An arginine on a loop of the target, a DUF2442 domain-containing protein from Streptomyces, marks the site examined here, alongside hydrophobic side chains and several aspartates. The binder is a nanobody (VHH). Every structure and outcome reflects a computed view of the interface, not a laboratory result.

Target sequence: MVDLIHLSDGDNSFRVRVLGRRMPGVLPLHDLFDAEVLIESGFVSGRLDLGLYPDDLDGWSRALDVLAAGGDVRWPDDDRSPEIRVQALDREHETPTVRVEDVARSGISVSIPLSLEDGWIHDQRKRLRLVRRKWPSEVLKTSPGAYEWRR

Starting binder: DVQLVESGGGLVQPGGSLRLSCAASGRTYSIYVEGWFRQAPGKEREFIGAITYSGKRTYYAVSEKGRFTISRDNSKNTLYLQMNSLRPEDTAVYYCAADTLGNKPSPDSPIDYWGQGTLVTVSS

Folding the sequences together gives this model.
């Protein structure tokens, strides 16, 4: 397993951990990911199941570009649960914040302030490359939103 | 805690078209991926295609490319399979299946929820 996202400041942490392929050998679903959201602090600890699709890795790459430019993102950017939002630091706010909402079940949301060091976005880009290396795509994209498997 | 019911199967002429439906009920908010499979007489169950719950991503088996289309109507919680240019070799029992995030997939049973199937016969 590999942490695709790991944001931590020593007090609070937020992770998206990729556990592996969710349906290996079920073509073309082979490239679908089984993942989890992990929240840790001295006050709150939480875990939610998260499914990731092949395009979600590309979406995270684009989200990191938006965050590097000082913008805010929702990722993944569809109606799945949990809903994850990352607010990047601007010069009027001193702390980036991650919000996680369990939209589909409990309705509980948690907002996690994180005093991140310089280079935190670069660290997430390194993690993304590691996930892609460990679980390379074996399903071909044939048109927008459509995929097929070569065997 | 998810129930799937297929409908729309029947007898159809070669070259014809048919639309299958799969109505989902229960804890449908937990559905991650929905898909269609078929099993012809004397053959193993075959993947046709799948769609994500959001409807933004579809997956097709290579052999079904161009003839079959998967879609979803979220207001009706219903998955569709549009089959065009049907051939006698498309004769099979067609199954709707759903994967939910609350289950643990296994190599032997990667998808937990299955409908009972609907028969499609393509014959002149």
């Amino acid at each position: 397993m590999v942490d695709l996202i790991h944001l931590s400041d020593g007090d609070n942490s937020f992770r998206v951990r990729v556990l592996g392929r969710r349906m290996p050998g079920v073509l073309p679903l082979h490239d679908l990911f089984d993942a989890e959201v992990l929240i840790e602090s001295g006050f709150v600890s939480g875990r939610l199941d998260l499914g990731l699709y092949p395009d979600d890795l590309d979406g995270w790459s684009r989200a990191l570009d938006v965050l590097a430019a000082g913008g805010d993102v929702r990722w993944p950017d569809d109606d799945r649960s949990p809903e994850i939002r990352v607010q990047a630091l601007d010069r009027e706010h001193e702390t980036p914040t991650v919000r996680v909402e369990d939209v589909a079940r409990s309705g509980i949301s948690v907002s996690i302030p994180l005093s991140l060091e310089d280079g935190w976005i670069h660290d997430q880009r390194k993690r993304l490359r590691l996930v892609r290396r460990k679980w390379p795509s074996e399903v071909l994209k044939t048109s927008p939103g459509a995929y097929e498997w070569r065997r | 805690d998810v129930q799937l019911v297929e409908s729309g199967g029947g007898l159809v002429q070669p070259g014809g078209s048919l639309r299958l439906s799969c109505a989902a009920s229960g804890r449908t908010y937990s559905i991650y991926v929905e898909g269609w499979f078929r099993q012809a007489p004397g053959k193993e169950r075959e993947f046709i295609g799948a769609i994500t719950y959001s409807g933004k991503r579809t997956y097709y088996a290579v052999s079904e490319k161009g003839r079959f289309t998967i879609s979803r109507d979220n207001s009706k919680n219903t998955l569709y399979l549009q089959m065009n240019s049907l051939r006698p070799e498309d004769t099979a029992v067609y199954y709707c299946a759903a994967d939910t995030l609350g289950n643990k997939p296994s190599p032997d049973s990667p998808i937990d929820y299955w409908g009972q199937g609907t028969l499609v016969t393509v014959s002149s």

Numbering is sequential along each chain and follows no antibody scheme. Swaps are always in the binder, and each variant is made from and compared with the running best, initially the starting design.

Where Arg57 to Asn and Asn103 to Glu are made, predicted affinity falls. In CDR2, Arg57 lies against target Tyr53 and forms salt bridges with target Asp55, Asp56 and Asp78, while in CDR3 the backbone of Asn103 hydrogen-bonds to target Arg22. The variant cannot be placed reliably, but removing a positive charge from this acidic patch is a plausible cause.

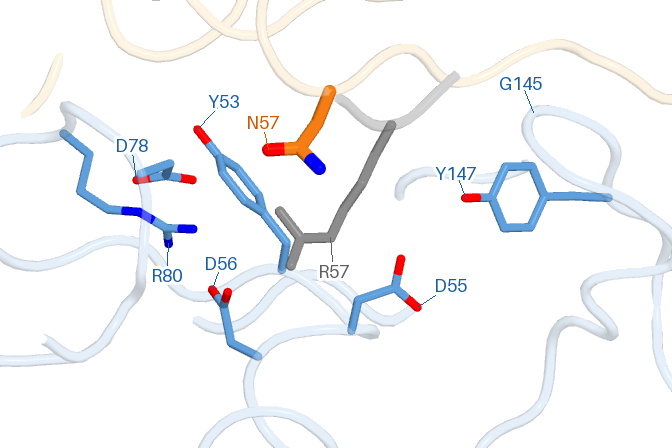
Arg57 to Asn near target Asp55, Asp56 and Asp78, with the old side chain gray, the new one orange and target residues blue. Dashes in these pictures mark polar contacts in a single prediction; some don't hold up in repeat predictions, and the text doesn't count them.

As far as binding the target goes, combining Tyr53 to Met, Tyr59 to Val and Gly102 to Arg is predicted to be highly detrimental. Binder Tyr53 and Gly102 only graze the target, whereas Tyr59 in CDR2 rests against target Pro28, Leu29, Leu32 and Tyr147. Valine is probably too short to cover that hydrophobic surface, although no dependable structure emerges to confirm this.

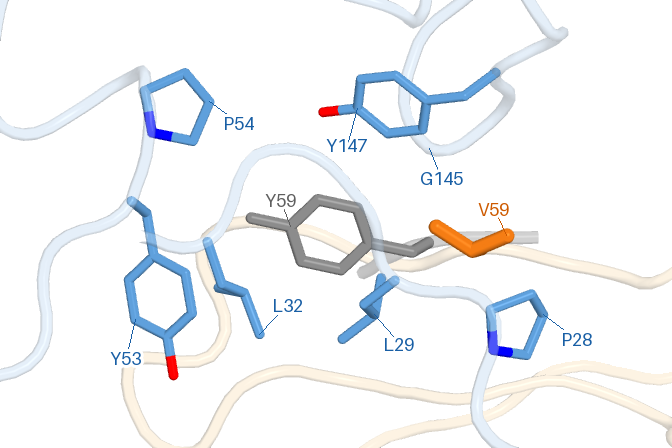
Tyr59 to Val, with target Pro28, Leu29, Leu32 and Tyr147.

In terms of predicted binding, Ile31 to Phe with Asn103 to Ser and Ile111 to Phe is a large improvement, and becomes the running best. In CDR3, Phe111 keeps the isoleucine's contact with target Met23 and also reaches target Leu29. Ser103 retains the backbone bond to target Arg22, and position 31 in CDR1 has no stable contact before or after. Leu101 gains target Leu50, while Val62 loses target Glu148. Better hydrophobic coverage by the Phe111 ring may contribute, but no swap is isolated.

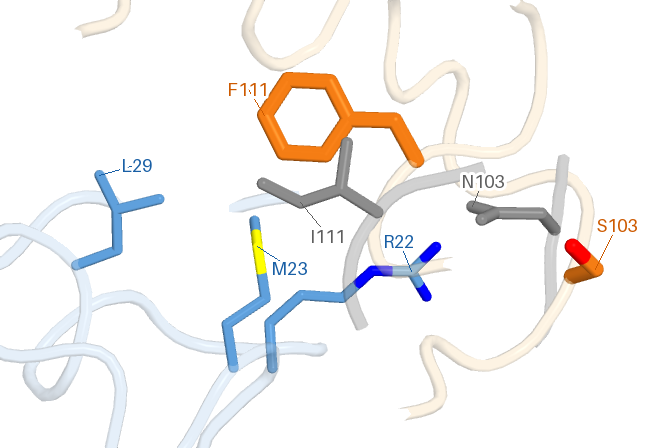
Ile111 to Phe and Asn103 to Ser, with target Arg22, Met23 and Leu29.

Our model estimates that Tyr29 to Val with Ser103 to Gln leaves binding about the same, and neither is kept. Val29 in CDR1 gives up the tyrosine's contact with target Ala104, suggesting that it matters little. Gln103 still bonds to target Arg22 through its backbone, an interaction open to many side chains.

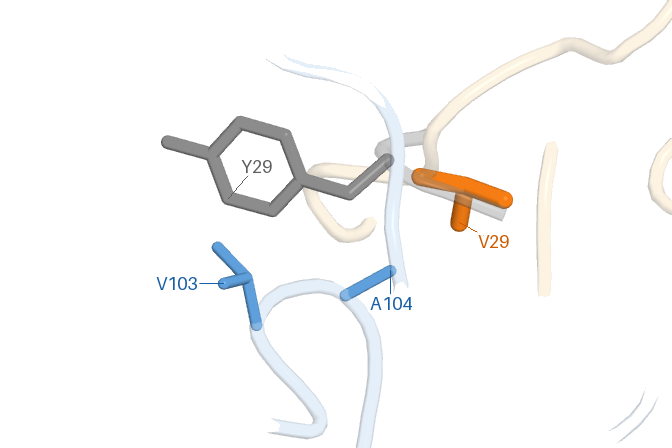
Tyr29 to Val, with target Val103 and Ala104.

Incorporating Tyr29 to Gly and Phe111 to Asn is expected to reduce affinity sharply. Gly29 loses target Ala104, and the small, polar Asn111 leaves target Met23 and Leu29. The binder shifts, breaking the salt bridge from its Asp99 to target Arg22. Since the Ala104 contact appears dispensable, losing Phe111 is the likelier cause, though glycine may also loosen CDR1.

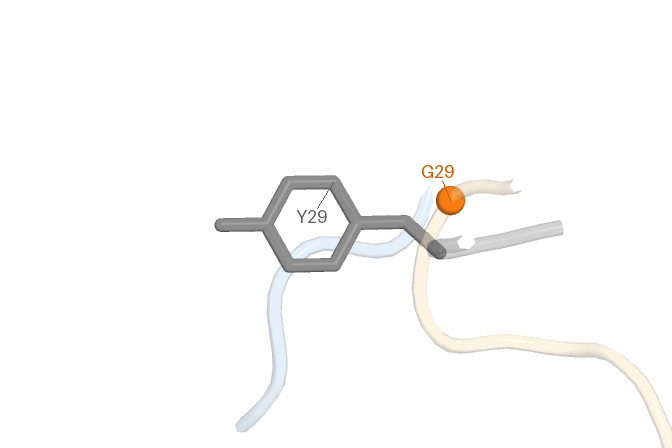
Tyr29 to Gly, with the old binder laid onto the new pose and no target residue close enough to draw.

Where Tyr32 to Leu and Ser103 to Met are made, predicted affinity climbs, and both are carried forward. Tyr32 in CDR1 contacts target Arg22, Leu32, Gly51, Leu52 and Tyr53, and hydrogen-bonds to the target backbone at Phe33 and Leu52. Leucine keeps only the packing against target Gly51 and Tyr53 and its own backbone bond to the latter. Met103 preserves the bond to target Arg22, and binder Tyr53 gains target Arg80. With so much contact lost, the improvement is not readily explained.

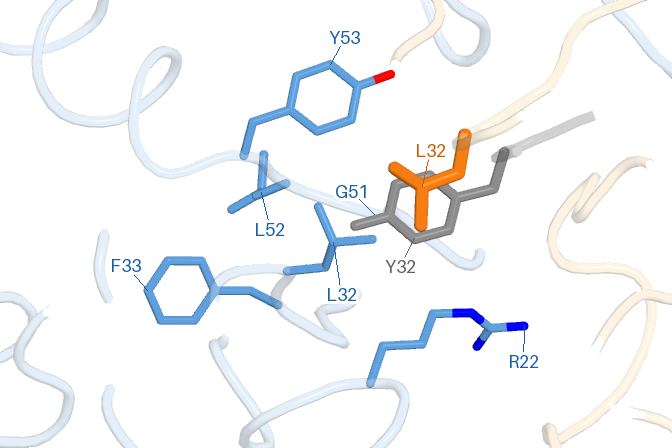
Tyr32 to Leu, with target Arg22, Leu32, Phe33, Gly51, Leu52 and Tyr53.

For binding the target, Tyr53 to Arg with Arg57 to Gln is predicted to be detrimental. Arg53 keeps a backbone bond to target Tyr53 but lacks the ring's packing along the target loop of Asp78, Asp79 and Arg80. Arg57 pairs with target Asp31 and Asp55 in the running best, whereas neutral glutamine only skims the surface. This again suggests that position 57 benefits from a positive charge.

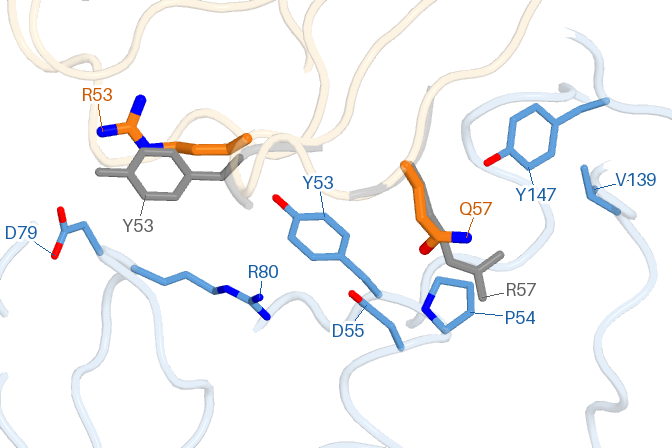
Arg57 to Gln and Tyr53 to Arg, with target Tyr53, Asp55, Asp79 and Arg80.

In terms of modelled binding, Ser30 to Asp with Asp99 to Thr is a large step backward from the running best. Position 30 in CDR1 trades a hydrogen bond to the backbone of target Ser81 for a salt bridge with target Arg105. In CDR3, Thr99 offers target Arg22 a hydrogen bond in place of a salt bridge and loses target Met23, while Leu101 leaves target Arg22 and Gly51. The new charge pair apparently cannot offset these losses.

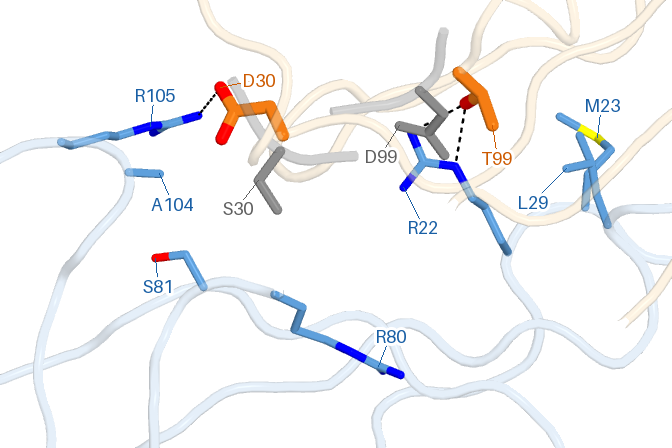
Asp99 to Thr and Ser30 to Asp, with target Arg22, Met23, Ser81 and Arg105.

Our model estimates that Leu32 to Ile, Tyr53 to Trp and Asp99 to Thr together greatly diminish binding. Ile32 stays on target Tyr53 but exchanges target Gly51 for target Leu32. The bulkier Trp53 merely brushes the target loop that tyrosine lies along, and Thr99 again forfeits the salt bridge to target Arg22. Poorer fit and lost charge may both contribute.

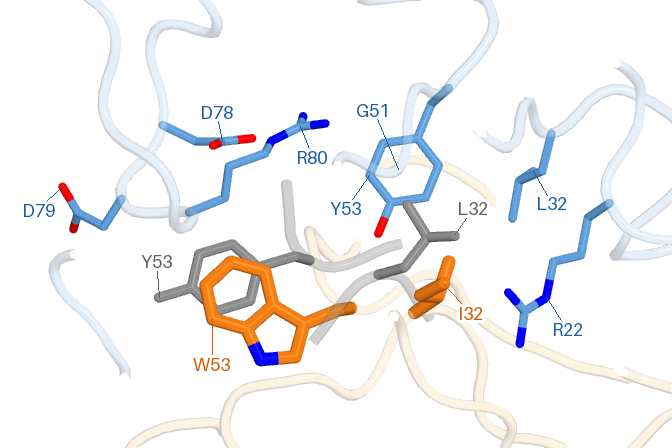
Leu32 to Ile and Tyr53 to Trp, with target Leu32, Gly51, Tyr53, Asp79 and Arg80.

Incorporating Ser30 to Leu and Tyr53 to Glu is expected to reduce affinity. Leu30 has no hydroxyl to bond with the backbone of target Ser81. Glu53 loses the packing on target Asp78, Asp79 and Arg80, perhaps repelled by the aspartates. Binder Leu32 also gives up its packing against target Gly51 and Tyr53.

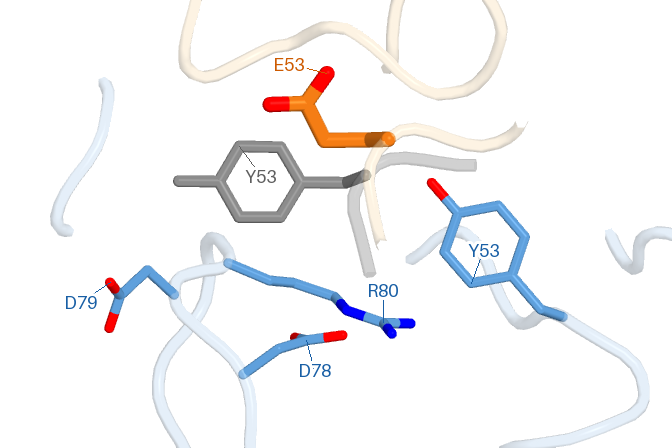
Tyr53 to Glu, with target Tyr53, Asp78, Asp79 and Arg80.

Where Phe31 to Ile, Asp99 to Thr and Pro105 to Gly are made, computed affinity drops. Position 31 has little contact to lose. Thr99 once more lacks the charge to pair with target Arg22, and Gly105 removes a ring that rests on target Arg22 and Met23. A looser CDR3 hold on this target loop is a reasonable inference.

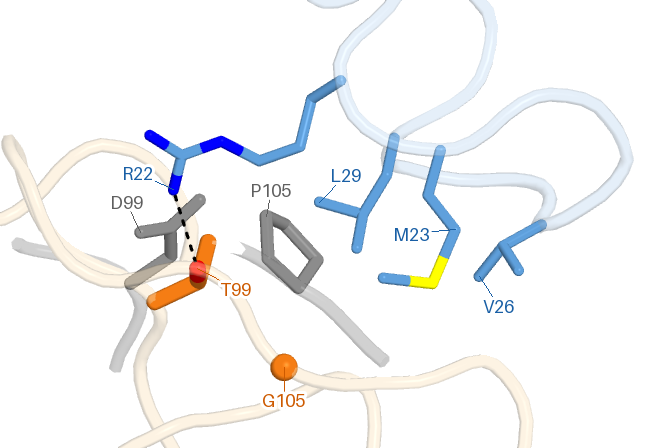
Asp99 to Thr and Pro105 to Gly, with target Arg22, Met23, Val26 and Leu29.

As far as binding goes, Leu32 to His with Tyr59 to Arg is predicted to be strongly detrimental. The binder docks differently: position 32 moves from target Gly51 and Tyr53 to target Ala104 and Arg105, and position 59 leaves target Leu29 and Tyr147 for a salt bridge with target Asp79. The more polar side chains seem poorly suited to the original, largely nonpolar surfaces.

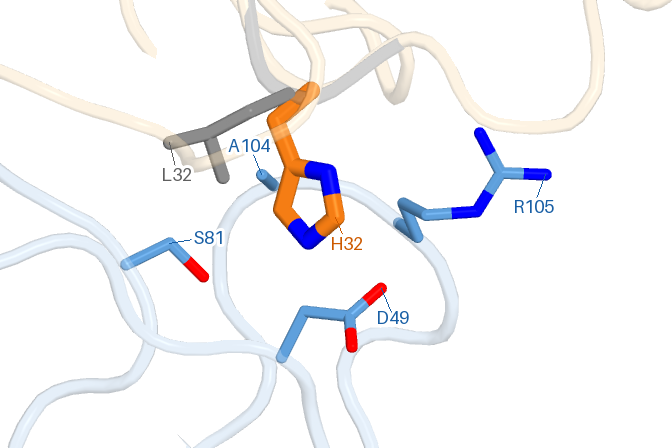
Leu32 to His, with the old binder laid onto the new pose, near target Asp49, Ser81, Ala104 and Arg105.

In terms of predicted binding, combining Lys56 to Gln, Arg57 to Trp and Asp99 to Met is a major step backward. Lys56 in CDR2 is peripheral, but the other swaps remove the charges that pair with target Asp31, Asp55 and Arg22. The variant has no reliable placement, so attributing the result to lost salt bridges remains an inference.

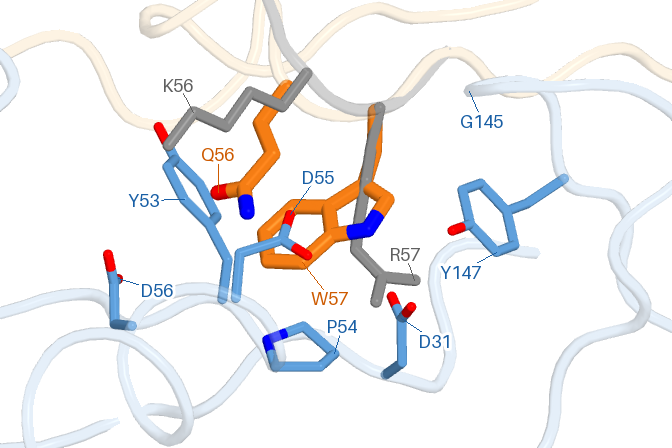
Arg57 to Trp and Lys56 to Gln, with the variant laid onto the earlier design's pose, near target Asp31, Asp55 and Tyr147.

Our model estimates that Ser54 to Asp, Met103 to Leu and Phe111 to Tyr together weaken binding severely. In CDR2, Asp54 packs against target Tyr53, which serine only grazes, but brings a like charge close to target Asp78. Leu103 keeps the backbone bond to target Arg22. Tyr111 replaces packing on target Met23, Leu27 and Leu29 with a hydrogen bond to the Leu27 backbone, and the binder shifts. Charge repulsion and a hydroxyl on a hydrophobic patch are both plausible penalties.

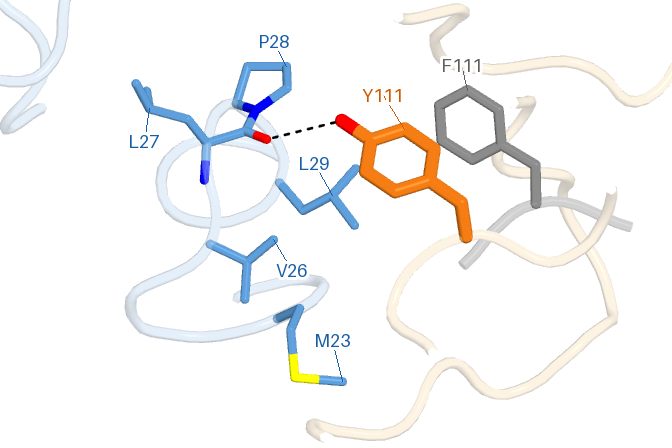
Phe111 to Tyr, with target Met23, Val26, Leu27, Pro28 and Leu29.

Incorporating Leu101 to Tyr, Pro105 to Leu and Phe111 to Trp is expected to reduce affinity greatly. Leu101 spans target Arg22, Asp49, Leu50 and Gly51, of which tyrosine keeps only Asp49. Leu105 makes no lasting contact, Trp111 only brushes target Val26 and Leu29, and Met103 loses its bond to target Arg22. These larger side chains probably prevent CDR3 from seating closely.

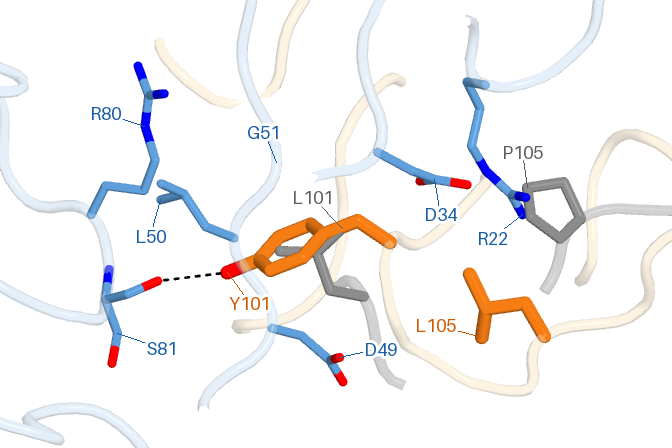
Leu101 to Tyr and Pro105 to Leu, with target Arg22, Asp49, Leu50 and Gly51.

The best design overall differs from the start by Ile31 to Phe, Tyr32 to Leu, Asn103 to Met and Ile111 to Phe. It is predicted to bind far better than the start, and its interface is modelled with confidence.

Final sequence: DVQLVESGGGLVQPGGSLRLSCAASGRTYSFLVEGWFRQAPGKEREFIGAITYSGKRTYYAVSEKGRFTISRDNSKNTLYLQMNSLRPEDTAVYYCAADTLGMKPSPDSPFDYWGQGTLVTVSS

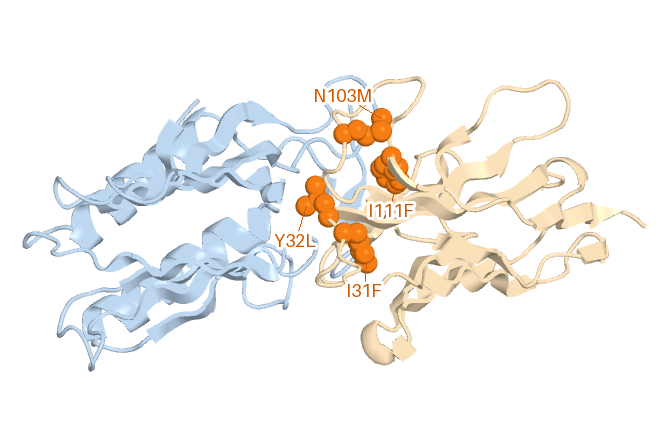
The whole final complex, with the target pale blue, the binder pale orange and side chains that differ from the start as orange spheres.

Because every variant combines swaps, preferences at single positions are inferred. The predictions favor a CDR3 that surrounds target Arg22, with a negative charge at 99, leucine at 101, proline at 105 and a backbone bond from 103, where several side chains are tolerated. They favor phenylalanine at 111 against target Met23, Leu27 and Leu29. In CDR2, they favor arginine at 57 for the target's aspartates and tyrosines at 53 and 59 for packing, beside backbone bonds from Thr58 and Tyr60 to target Tyr147. In CDR1, leucine at 32 suits target Gly51 and Tyr53. The predictions argue against neutralizing binder position 57 or 99, placing acidic side chains near target Asp78, making position 111 polar, and enlarging the CDR3 packing residues together.